Antibody variants against a Lysobacter DUF4440 protein

This site on a DUF4440 domain-containing protein from Lysobacter sets acidic loops beside a helix bearing both arginines and nonpolar surface. An antibody must cover the greasy patches without stripping water from charges that it leaves unpaired. All structures and outcomes here are computed predictions, untested by experiment.

Target sequence: MLAAVLALLSTACGRDPPEQRLRDSVTQFQAAIEQRDAPALQEWLAADFVGPEGLDREGARRLAVGSFLRYRQLGVTVGPLDIAMQPDHATVRFTAALTGGSGRPLPEAARLYEVETGWREEDGDWRMTSARWSAKL

Starting Fv: VH: QVQLVQSGAEVKKPGASVKVSCKASGYIFITSLIHWVRQAPGQGLEWMGRILVRDGETKYAPRLQDRVTMTRDTSTSTVYMELSSLRSEDTAVYYCARLVYLLDVYWGQGTTVTVSS VL: DVVMTQSPLSLPVTLGQPASISCKSSQSLVKFLGFIGLNWFQQRPGQSPRRLIYWASTRDSGVPDRFSGSGSGTDFTLKISRVEAEDVGVYYCMQNAQTPYTFGQGTRLEIK

Structure prediction before any mutation:
């Protein structure tokens, strides 16, 4: 009895809870932005990803590339995450502050955003299925 | 190759409705944002609205929102635009289009709708 | 609604000469990260419209480099460096910075 219980605990101990893995995924997405890694950003997106105005997975990669060419250094500060977990998806809401480095400055209206993302777990990995954002004035 | 193929020309009387179809081929339909744009004879282009295929979410031009309905059928890769309570000023060529800034843009061939008494 | 105003509305041009079309918006078209929601479309006689330019100055795939867009804020320009016979048609600017999306009145380009 005790040995069987310990064996079950041993086989289960390798994986964080889904919400923690989602928080880690958001952190890794933020890091990809700061590393200017458009392919990595694209990999976080589900095949059926939809962003603002019909932005799809390939469009998001092109937007990332265009942004990195337009702004030589781009910092992202993510505020507290408001996570709503559901049986088959999750919604993550937060405020993001963008900062520019040397060169072309960010427009004032482009510095602070309210962000909402939808996520789905696929084969044990979280993938972003939707995104929308709006500038805070 | 990506194509948007629209249904054929229609002749309608004032007060009737028209439903134009737009069938997509050669790409991932589920991620599409499909726009409808019309052009009255000798006039410019007017945006009517758009539908996001994945969830069916729509946004309509305020001038038309009381009369226009956009729907989709993912099993046939088709979107529909229905315009009700037709008037003579609704005589136009109606286009569906995939207008994505970061991807190639595709237009249907247009559907002529004539409203006459 | 954002009003888009084109000039000229009629543009006769000699083959091989440059052409320039102006578009003005009633409001700023600046979007996410400073990208500009201003587009140029070409409609050849009897055809569906075709996008030439997005983000005010980015040429669409397959668009010849004789077409260029410029401008910022509320003032935009489409230029054709050397007009060819296939360029005959109507040109529209369009904003998608906010709904409803709106088009300019169109500029009819003709060979004189």

Numbering is sequential along each chain. Antibody residues are marked VH or VL, and all others belong to the target. Each candidate is made from and compared with the parent, the best design so far.

The first candidate, VH R54Y, has a strongly negative predicted effect. In CDR-H2, VH Arg54 hydrogen-bonds to the backbones of Asp48 and Thr129 and rests against Val50. Losing those bonds may matter in this parent, but the tyrosine cannot be placed reliably.

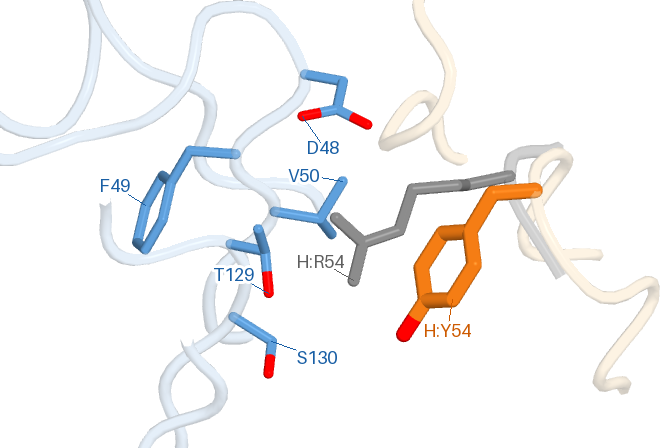
VH R54Y is overlaid on the parent's pose, with the old side chain gray, the new one orange, and target residues including Asp48, Val50 and Thr129 blue. The close-ups each come from a single predicted structure, whose polar contacts are dashed; only those that persist from model to model count as bonds in the text.

With VL L33E + Y101W, the modelled interface deteriorates sharply. VL Leu33 in CDR-L1 lies against Tyr71 and bonds to it through its own backbone, while VL Tyr101 in CDR-L3 hydrogen-bonds to Glu53. Added charge or bulk could be responsible, but the pose is uncertain and the mutations cannot be separated.

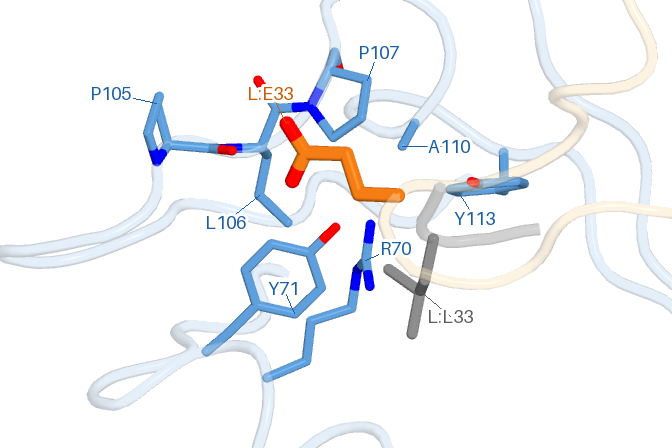
VL L33E is overlaid on the parent's pose near target Tyr71, Pro107 and Tyr113.

VL G34R is far inferior by the score. The backbone of VL Gly34 hydrogen-bonds to Arg70. No dependable pose emerges, though a long cationic side chain might distort CDR-L1 or repel that arginine.

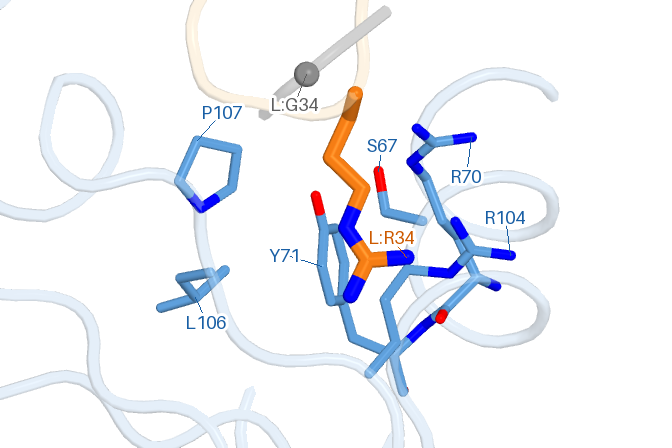
VL G34R is overlaid on the parent's pose near target Ser67, Arg70 and Tyr71.

VH R54I makes the modelled interaction weaker. An isoleucine side chain cannot donate the arginine's hydrogen bonds to Asp48 and Thr129, a plausible cost in this parent, although the new geometry is unresolved.

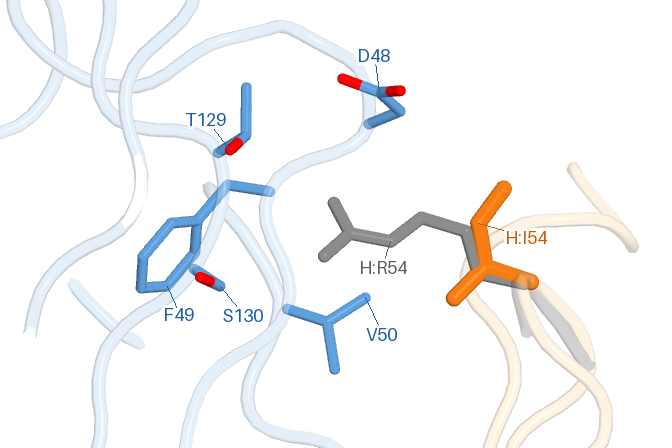
VH R54I is overlaid on the parent's pose near target Asp48, Val50 and Thr129.

For VL F32M, the predicted effect is negative. VL Phe32 in CDR-L1 sits against Leu63, Tyr113 and Trp133. The methionine's contacts are uncertain, but a flexible chain probably covers this patch less well than a flat ring.

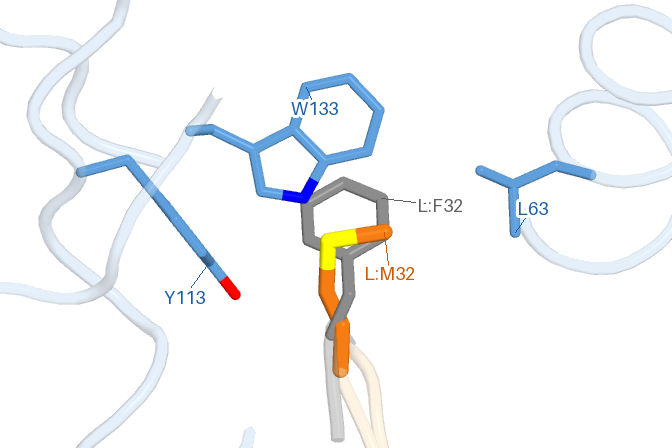
VL F32M is shown with target Leu63, Tyr113 and Trp133.

With VH L33K, the modelled interaction gets much weaker. VH Leu33 in CDR-H1 touches Glu53 and Gly54. Lysine could in principle pair with the glutamate, yet no reliable pose results; its long chain may fit poorly here.

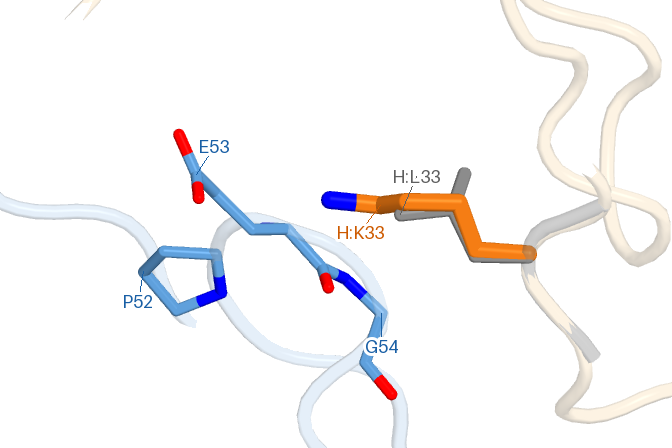
VH L33K is overlaid on the parent's pose near target Glu53 and Gly54.

VH R54K + VL K31A improves the modelled interface and becomes the parent. VH Lys54 keeps the arginine's contacts and adds a salt bridge to Asp48, while VL Ala31 gives up a salt bridge to Glu53. In CDR-H3, VH Tyr101 now meets Glu53, VH Leu103 trades Asp56 for Arg62, and VH Leu102 loses its Gly59 contact and its backbone bond to Arg62. Neither mutation can be credited alone.

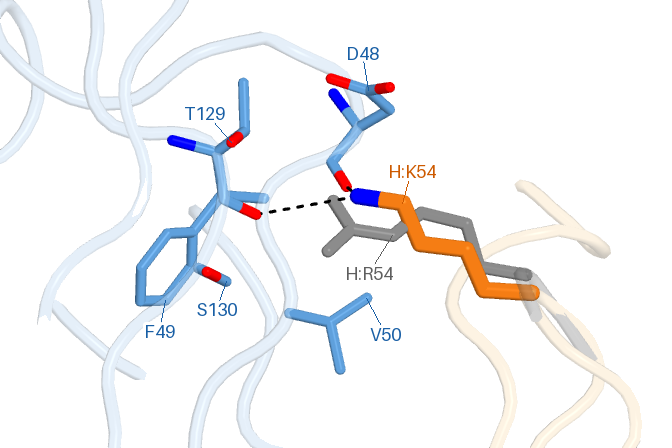
VH R54K is shown with target Asp48, Val50 and Thr129.

VL Y101V is superior by the score and is carried forward. The tyrosine's hydrogen bond to Glu53 disappears, and valine makes no lasting target contact. However, VL Thr99 now bonds to Glu53 and VH Leu103 reaches Leu63, suggesting that the smaller residue lets others settle against the target.

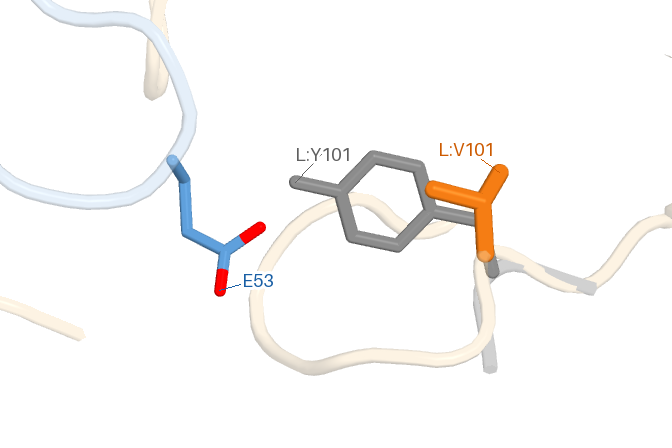
VL Y101V is shown with target Glu53.

The predicted effect of VH L33A is positive, so it joins the parent. Alanine only grazes Glu53 and Gly54, but VH Arg50 gains a salt bridge to Glu53, perhaps because space opens up. That apparently outweighs the loss of VH Leu52's contact with Val50 and of VH Lys54's bonds to Asp48.

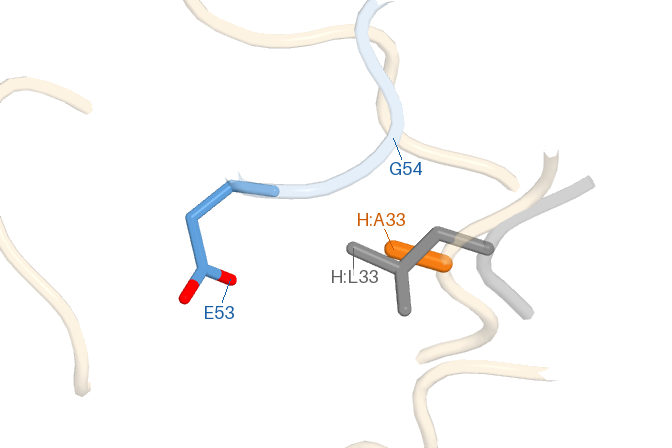
VH L33A is shown with target Glu53 and Gly54.

With VH V100T, the modelled interface deteriorates. Either residue at this CDR-H3 position touches Leu55, but neighbouring VH Tyr101 loses its own contact with that leucine. Since the two shapes are similar, the likely cost is a hydroxyl beside nonpolar surface.

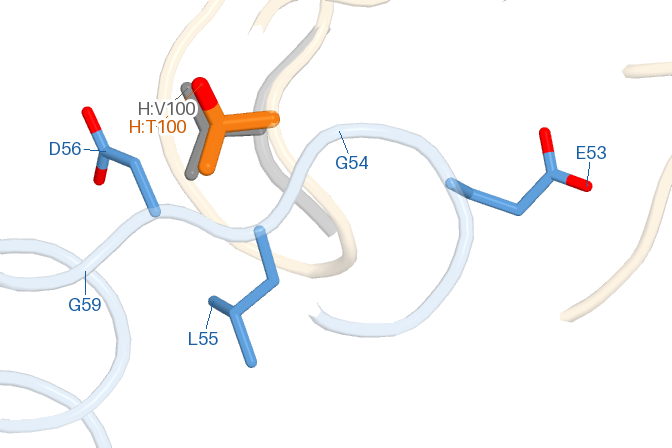
VH V100T is shown with target Gly54, Leu55 and Asp56.

VH V100Y + L103E has a large negative predicted effect. VH Tyr100 exchanges packing against Leu55 for a hydrogen bond to Asp56, and VH Glu103 exchanges packing against Gly59, Arg62 and Leu63 for a salt bridge to Arg62. The pose shifts, adding some contacts but breaking the backbone bonds from VH Tyr101 to Glu53 and VL Leu33 to Tyr71. The new polar pairs seem not to repay these losses, though each mutation's share is unknown.

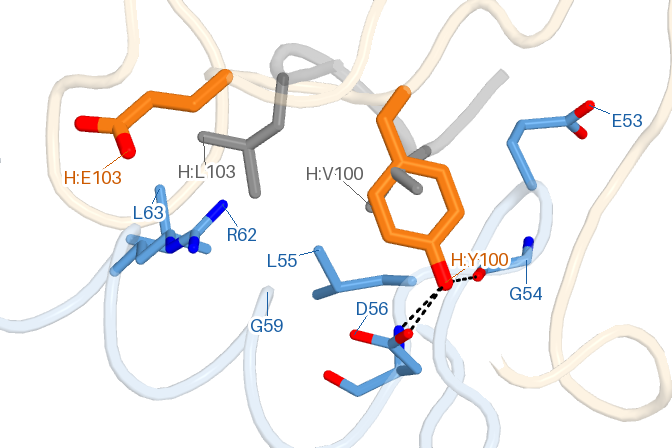
VH V100Y + L103E is shown with target Leu55, Asp56, Arg62 and Leu63.

VH R50Q weakens the modelled interaction. The salt bridge from CDR-H2 to Glu53 becomes a hydrogen bond from a neutral amide, which suggests that the charge itself contributes.

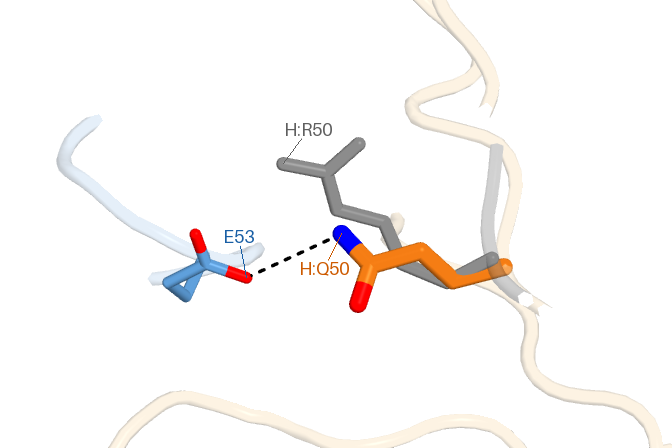
VH R50Q is shown with target Glu53.

VH I28L is about level by the score and is not kept. The CDR-H1 contact moves from Ala47 to Asp48, and VH Lys54 settles against Val50, apparently an even exchange.

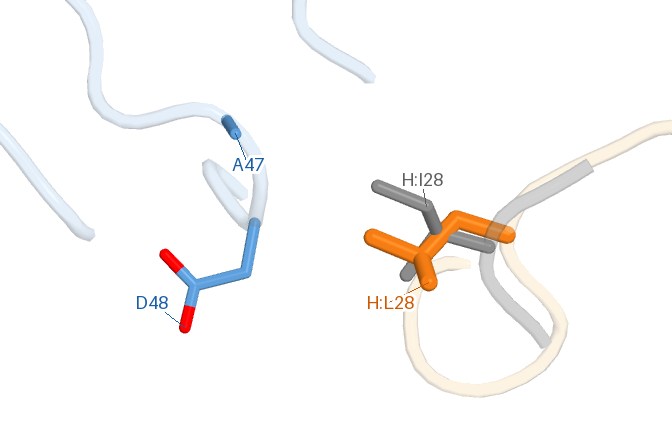
VH I28L is shown with target Ala47 and Asp48.

VH K54F leaves the modelled interaction essentially unchanged, and the parent stays. By now the lysine only brushes Val50 and Thr129, while phenylalanine rests on Val50. Unlike the starting arginine, the lysine has no steady hydrogen bonds to lose, which may explain why a ring is tolerated here when tyrosine earlier is not.

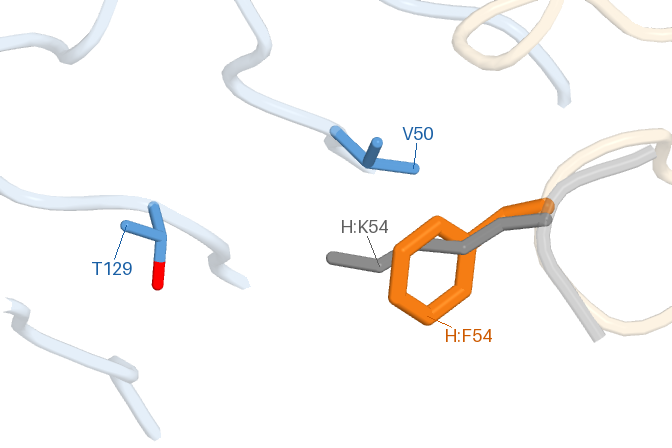
VH K54F is shown with target Val50 and Thr129.

VH R98H is inferior by the score. VH Arg98 in CDR-H3 forms a salt bridge with Asp56, whereas histidine holds no steady contact, probably because it is shorter and mostly uncharged.

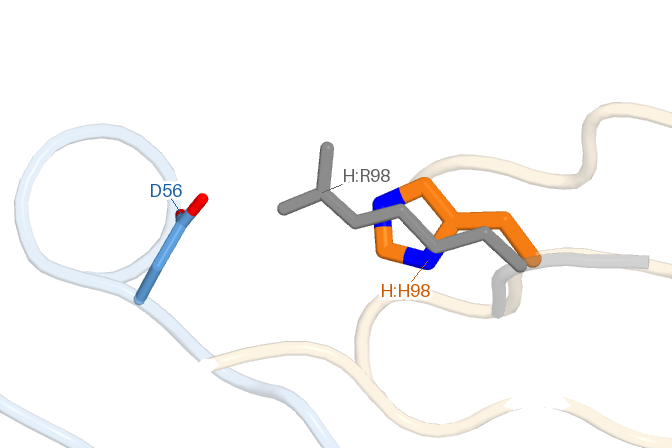
VH R98H is shown with target Asp56.

With VH Y101H, the modelled interaction gets weaker. Histidine preserves the contacts with Pro52, Glu53 and Leu55 and the backbone bond to Glu53, but no longer reaches Trp133. The larger tyrosine seems better able to span this patch.

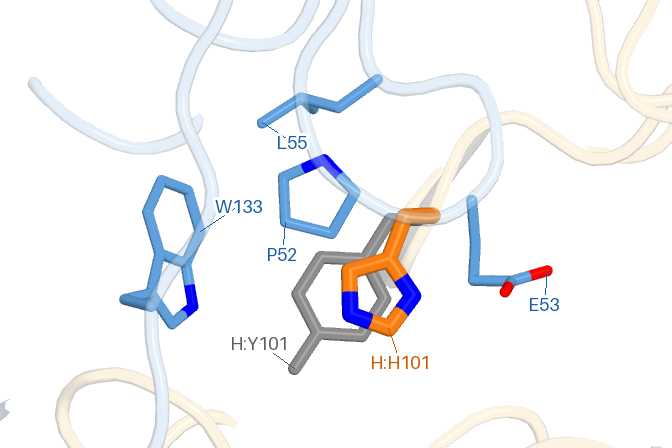
VH Y101H is shown with target Pro52, Glu53, Leu55 and Trp133.

For VH L103Q, the modelled interface deteriorates greatly. Glutamine still touches Arg62 and Leu63 but loses Gly59, and the backbone bond between VH Tyr101 and Glu53 breaks. As that bond also breaks in the candidate with glutamate here, the nonpolar leucine may help seat the whole loop.

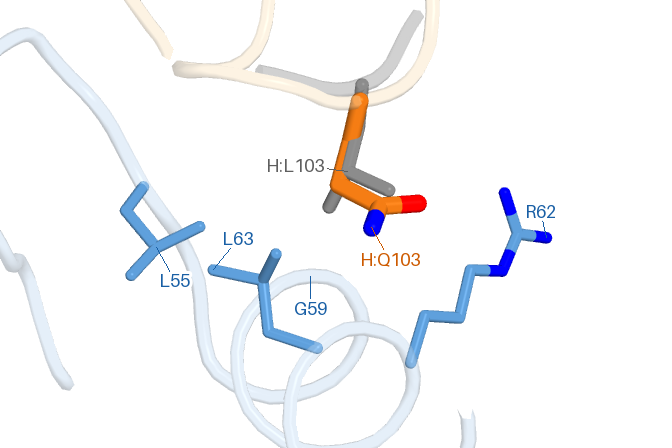
VH L103Q is shown with target Gly59, Arg62 and Leu63.

The best design overall is VH L33A + R54K with VL K31A + Y101V. It is far superior to the start by the score, and its interface is predicted with confidence.

Final Fv: VH: QVQLVQSGAEVKKPGASVKVSCKASGYIFITSAIHWVRQAPGQGLEWMGRILVKDGETKYAPRLQDRVTMTRDTSTSTVYMELSSLRSEDTAVYYCARLVYLLDVYWGQGTTVTVSS VL: DVVMTQSPLSLPVTLGQPASISCKSSQSLVAFLGFIGLNWFQQRPGQSPRRLIYWASTRDSGVPDRFSGSGSGTDFTLKISRVEAEDVGVYYCMQNAQTPVTFGQGTRLEIK

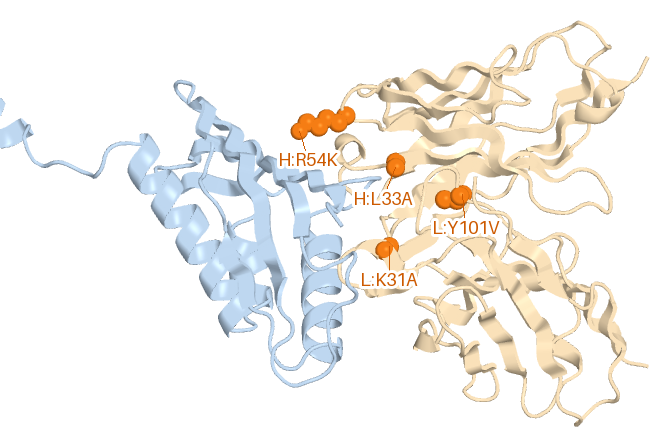
The final complex is shown with the target pale blue, the antibody pale orange and the side chains that differ from the start as orange spheres.

The predictions favor a nonpolar and aromatic core built from CDR-H3 and CDR-L1. VH Val100 covers Leu55, VH Tyr101 reaches both Pro52 and Trp133, and VH Leu103 lies against the helix at Gly59, Arg62 and Leu63. VL Phe32 supplies a ring for Tyr113 and Trp133, and VL Gly34 a backbone bond to Arg70. VL Phe35 also lines the helix, though no candidate varies it. Around this core, the models prefer arginines at VH 50 and VH 98, paired with Glu53 and Asp56, and small side chains at VH 33 and VL 101, which appear to leave room for other partners of Glu53.

VH 28 and VH 54 show some latitude in the final design. The predictions argue against polar replacements at VH 100 and VH 103, shrinking or removing the rings of VH Tyr101 and VL Phe32, and long cationic residues at VH 33 or VL 34. A new salt bridge seems most useful when the surrounding core packing survives.